Interviewer: What surface of the target does this binder cover?

Designer: A patch of strands and loops, edged by a short helix, on the FAD-binding FR-type domain of the electron transfer subunit of probable dihydroorotate dehydrogenase B (NAD(+)) from Methanocaldococcus jannaschii. The 90-residue minibinder lays its third and fourth helices across it. All structures and binding effects here are computed, not measured.

Interviewer: The target sequence is: EKPVICRIKEIIEESPTVKTFVVDKDFDFKPGQFAMLWLPGVDEKPFGFSSKNSFSVARVGEFTKKMHELKEGDIIGVRGPYGTYFEP

The starting binder is: MIEELYEELIKYAEKKDFKKYKKTAKKLIKEFIKENPDLSDEIKSIVDDYGFFDDEDDDDPQELISFRAYINQYGAAINYLFYLKEKKNQ

A model of the two together, with the target as the first chain:
Amino acid sequence: EKPVICRIKEIIEESPTVKTFVVDKDFDFKPGQFAMLWLPGVDEKPFGFSSKNSFSVARVGEFTKKMHELKEGDIIGVRGPYGTYFEP
Amino acid sequence: MIEELYEELIKYAEKKDFKKYKKTAKKLIKEFIKENPDLSDEIKSIVDDYGFFDDEDDDDPQELISFRAYINQYGAAINYLFYLKEKKNQ
């Protein structure tokens, strides 16, 4: 399945280790679902949605460190949503 | 069992106990690899990139917004493992 190409509109530093990336496209997700975020030329990894157009990324490893190096205007891919959406 | 460990993950997320949440996530991942050896390479790739088993476990989020981001991210990785297993069985 092909990722949707998104441009980062805004980066919010929530804490020293957490950034929220706001993108220029909306996604209709359900609680508990995730998206695969793709860094061109690097890899893709699963992340939960913070909103219809944002993802919060905790810097814990190599992929997330590269995510934290992104700037406004940079391109990422988004595949999804995937996973179960039934919650209590 | 994986199901019991997943229930514990939810419990510790609700209690906002990040230390026990991460410890339980480590156990769940180890059991998941044992039960799904054919997915081992994909699982290890995620585990390595997300730092689940890094030696430095001193980054306990102190603020609610940080805690929620960590839980959401780790939870997505766990749900992805279940997704991989389900997709493989199709």

Each variant alters the parent, the best design so far. Binder Tyr80, in helix 4, rests against target Phe34, Met36 and Pro46. Does the binder attach better after Y80H?

Designer: No, it is predicted to attach less well. Histidine keeps those neighbours, but its smaller, more polar ring probably suits this hydrophobic patch less. Tyr80 stays.

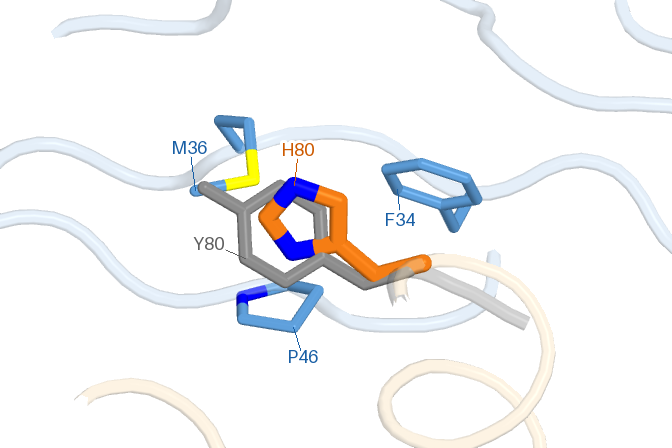
Y80H beside target Phe34, Met36 and Pro46, with the old side chain gray, the new one orange and target residues blue. Each close-up shows one of several predicted models, with close polar atoms joined by dashes; only those that persist from model to model count as bonds in the text.

Interviewer: Binder Tyr6, in helix 1, has no lasting target contact. How does Y6K affect the thermodynamic favourability of binding?

Designer: Predicted favourability goes up, and this becomes the parent. Lys6 hydrogen-bonds to the backbone of target Tyr85 and lies against Phe86. Binder Leu9 and Asn79 also gain contacts there, so the benefit may come from engaging that whole loop.

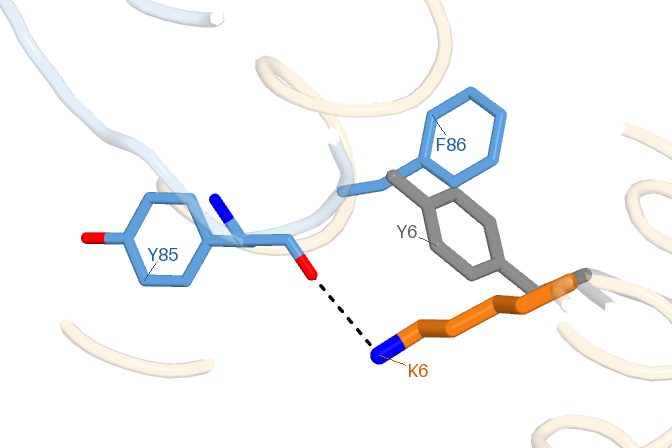
Y6K with target Tyr85 and Phe86.

Interviewer: Binder Lys15, also in helix 1, lacks a steady partner on the target. Does K15E weaken or strengthen the grip?

Designer: Neither, the modelled grip is essentially unchanged. Glutamate finds no partner either, which probably explains why reversing the charge matters little. The parent stays.

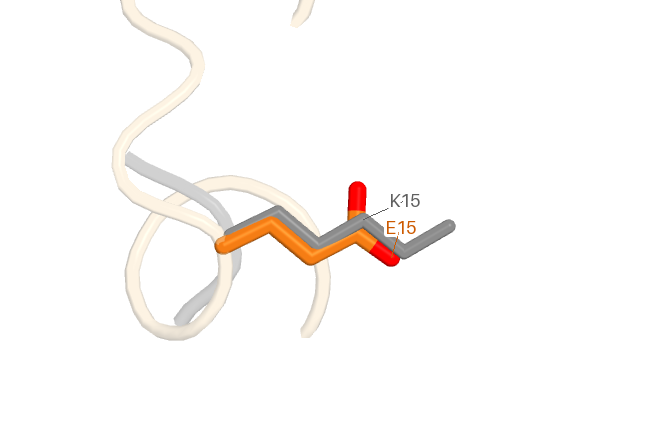
K15E, with no target residue near enough to draw.

Interviewer: Binder Gly51, in a loop, grazes target Val60. Is G51F an improvement?

Designer: No, it is a predicted step backward, so glycine stays. Phenylalanine makes no stable target contact, and binder Ile46 loses touch with target Lys45. The loop may need glycine's backbone freedom.

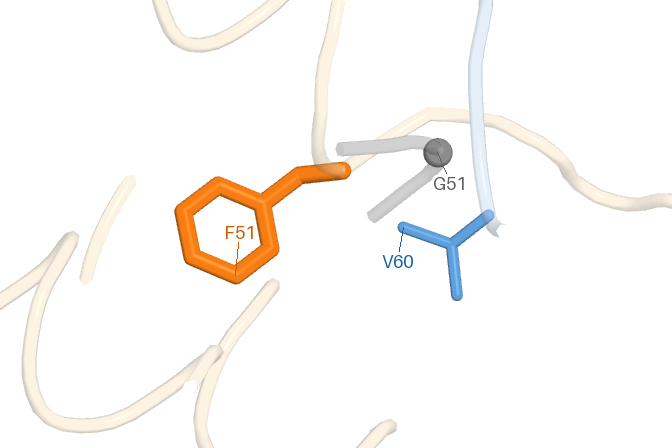
G51F with target Val60.

Interviewer: Binder Asp49, in helix 3, forms a salt bridge with target Lys45 but sits near the target's acidic Asp43 and Glu62. What is the expected outcome of D49E?

Designer: Likely improved binding, and this becomes the parent, with Lys6 retained. Glu49 gives up the salt bridge but still touches target Lys45, and hydrogen-bonds to the target backbone from Gly61 through Thr64 and to the Thr64 side chain. The extra methylene apparently lets the carboxylate reach the start of the target helix, where exposed amide groups welcome a negative charge.

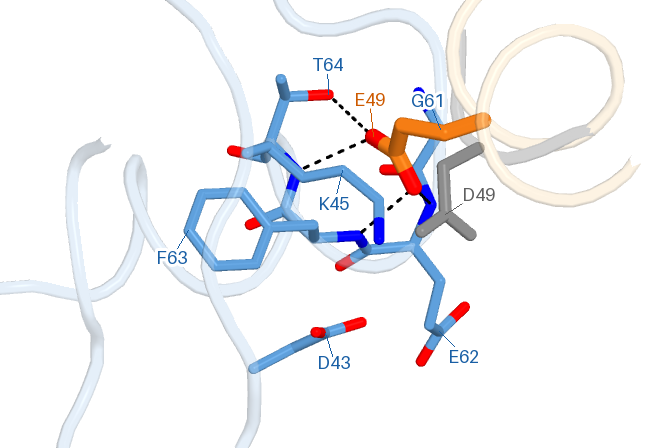
D49E with target Asp43, Lys45 and Gly61 through Thr64.

Interviewer: Binder Gln73, in helix 4, nestles against target Phe47 and Ala58 and hydrogen-bonds to the latter's backbone. What would you expect Q73S to do to binding strength?

Designer: Probably weaken it greatly, so Gln73 stays. Serine only brushes target Ser56 and Ala58, apparently too short to make the backbone bond. Binder Tyr70 and Asn72 lose contacts too, suggesting that glutamine steadies its neighbours.

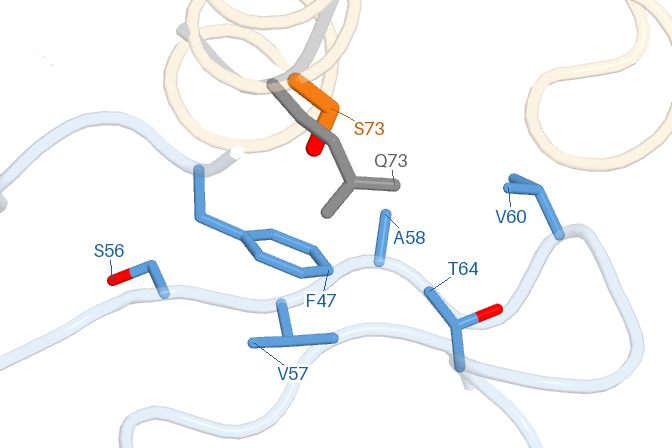
Q73S with target Phe47, Ser56 and Ala58.

Interviewer: Binder Ala76, in helix 4, sits against target Pro46 and Phe47. Does the binder attach better after A76H?

Designer: No, the prediction is poorer attachment, and alanine stays. Histidine reaches more of the target, including Gly32, Phe34 and Pro88, but binder Tyr50 loses its hold on target Pro46. The added bulk seems to displace better contacts than it makes.

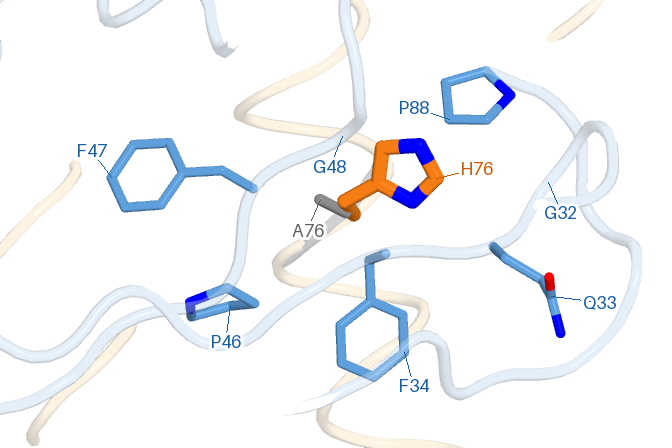
A76H with target Gly32, Phe34, Pro46, Phe47 and Pro88.

Interviewer: Binder Phe82, in helix 4, leans on target Tyr85. How does F82M affect the favourability of binding?

Designer: It is essentially unaffected in the predictions, so the parent stays. Methionine leans on the same tyrosine, suggesting that either hydrophobic side chain serves.

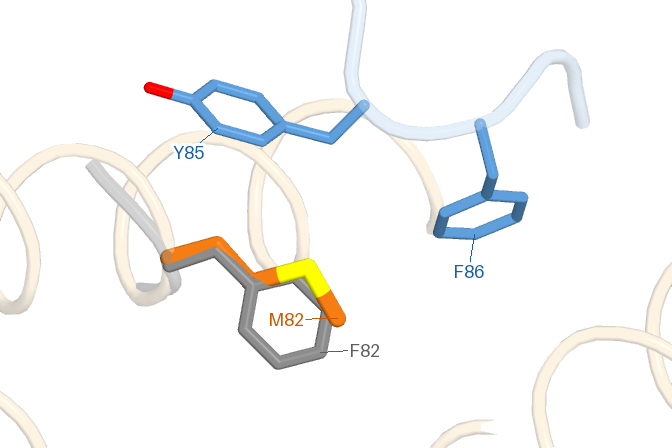
F82M with target Tyr85 and Phe86.

Interviewer: Back at binder Tyr80, over target Phe34, Met36 and Pro46, does Y80R weaken or strengthen the grip?

Designer: It weakens the predicted grip and is dropped. Arginine covers the same patch but brings its positive charge near target Arg79. Repulsion may contribute, and together with histidine this suggests that the patch prefers a large aromatic face.

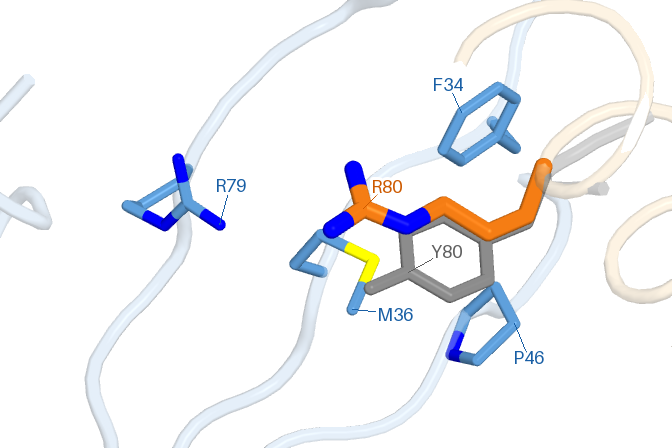
Y80R with target Phe34, Met36, Pro46 and Arg79.

Interviewer: Binder Gln73 still touches target Phe47 and bonds to the Ala58 backbone. Is Q73I an improvement over the parent?

Designer: No, it is a large predicted step backward, and is discarded. Isoleucine touches target Ala58, but its side chain cannot hydrogen-bond, and the binder shifts on the target. With serine polar but short, and isoleucine nonpolar, the site appears to need both reach and a polar tip.

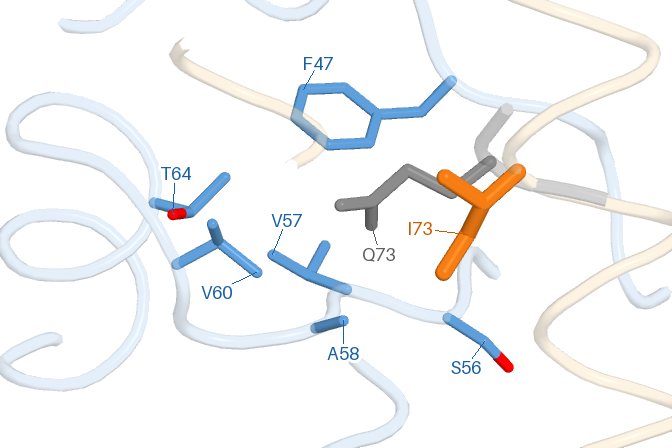
Q73I with target Phe47, Ala58 and Val60.

Interviewer: Binder Tyr50, in helix 3, lies against target Pro46 and hydrogen-bonds to its backbone. What is the expected outcome of Y50H?

Designer: Likely impaired binding, so tyrosine stays. Histidine keeps both interactions and also touches target Lys45 and Phe47. However, binder Glu49 lets go of target Gly61, and binder Ser45 loses its bond to target Lys45, so the cost may fall on the neighbours.

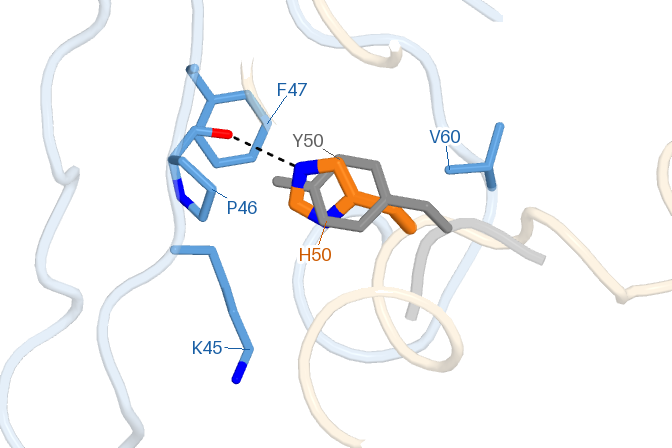
Y50H with target Lys45, Pro46 and Phe47.

Interviewer: Binder Glu49 hydrogen-bonds along target Gly61 through Thr64. What would you expect E49I to do to binding strength?

Designer: Probably weaken it sharply, leaving the parent in place. Isoleucine still touches target Lys45 and Phe63, but the hydrogen bonds vanish. Hydrophobic contact seems a poor substitute for the carboxylate.

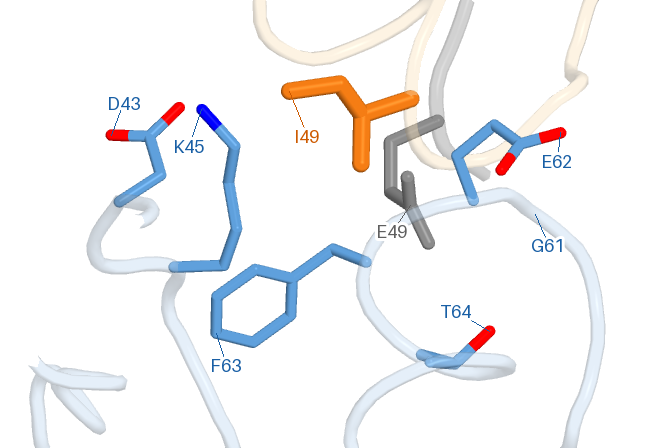
E49I with target Lys45 and Gly61 through Thr64.

Interviewer: E49R replaces that same glutamate at the start of the target helix. Does the binder attach better?

Designer: No, it is predicted to attach far less well, so Glu49 stays. Arginine forms a salt bridge with target Asp43, but only its backbone bonds to target Glu62 and Phe63. The new charge pair apparently cannot repay the loss of glutamate's cap on the helix.

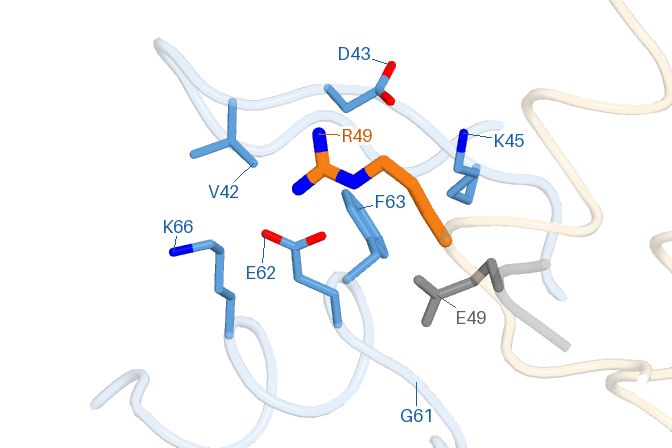
E49R with target Asp43, Glu62 and Phe63.

Interviewer: Y50A removes the binder ring that rests on target Pro46 and bonds to its backbone. How is the favourability of binding affected?

Designer: Computed favourability goes down steeply, and the change is dropped. Alanine merely grazes target Val60, while binder Glu49 loses its bonds to target Gly61 and Glu62. Tyrosine probably both holds the target and helps position that glutamate.

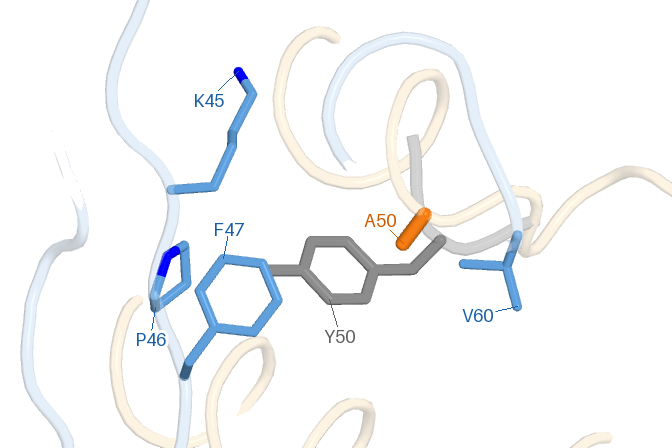
Y50A with target Pro46 and Val60.

Interviewer: Y50W puts a larger ring at that contact with target Pro46. Does it weaken or strengthen the grip?

Designer: It weakens the modelled grip, so Tyr50 stays. Tryptophan lies against target Lys45 and Pro46 without the backbone bond. As with histidine and alanine, binder Glu49 loses its bond to target Gly61, suggesting that tyrosine's particular shape matters.

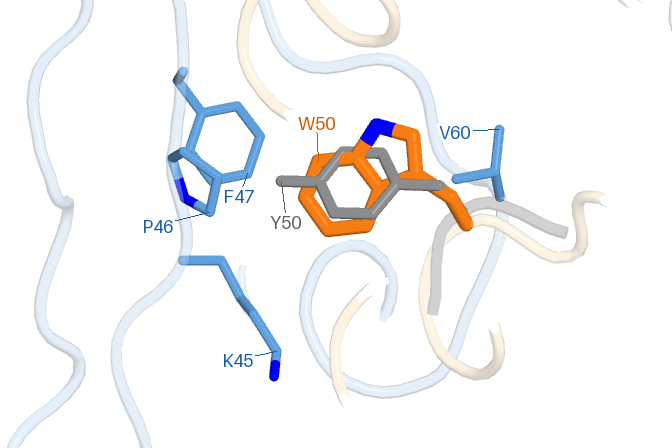
Y50W with target Lys45 and Pro46.

Interviewer: Returning to binder Glu49, bonded along target Gly61 through Thor64, is E49L an improvement?

Designer: No, predicted binding takes a large step backward. Leucine touches target Lys45 and bonds to target Glu62 only through its backbone. Like isoleucine and arginine, it lacks the carboxylate this site seems to need.

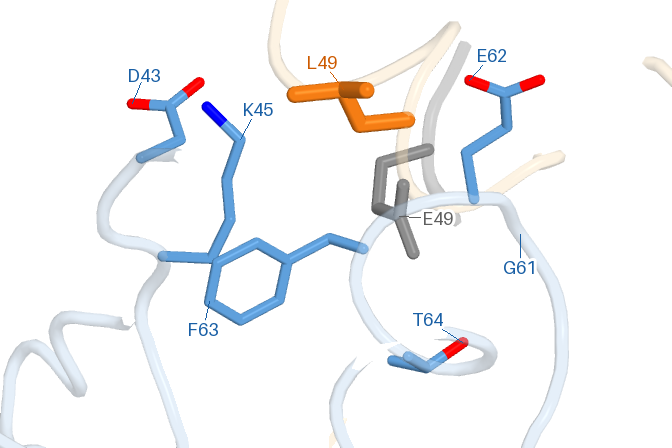
E49L with target Lys45 and Gly61 through Thor64.

Interviewer: Which design is best overall?

Designer: The one carrying Y6K and D49E. It is predicted to bind far better than the start, with a confidently modelled interface. Its sequence is: MIEELKEELIKYAEKKDFKKYKKTAKKLIKEFIKENPDLSDEIKSIVDEYGFFDDEDDDDPQELISFRAYINQYGAAINYLFYLKEKKNQ

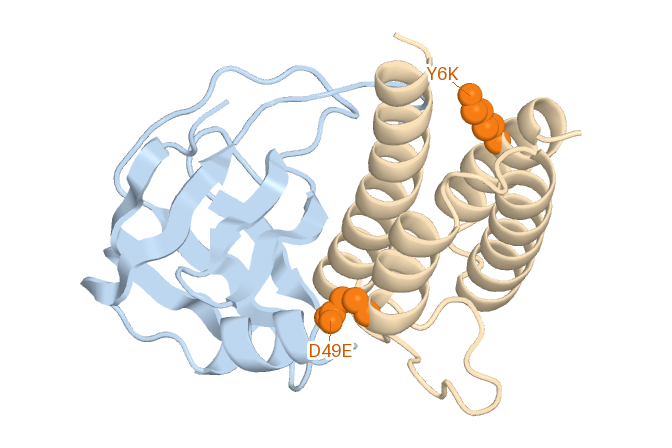
The final complex, with the target pale blue, the binder pale orange and the side chains from Y6K and D49E as orange spheres.

Interviewer: What does this target want from a binder?

Designer: The predictions favour side chains that reach the target's exposed backbone: binder Glu49 at the start of the short helix, Gln73 at target Ala58, Tyr50 at target Pro46 and Lys6 at target Tyr85. They also favour a small residue at binder position 76, and tyrosine at 80 over the hydrophobic patch. Binder positions 15 and 82 tolerate the changes tried.

They argue against shortening or removing the carboxylate at 49, giving up length or polarity at 73, replacing the tyrosines at 50 and 80, and adding bulk at 51 or 76. Touching more of the target is not favoured when it disturbs existing backbone hydrogen bonds.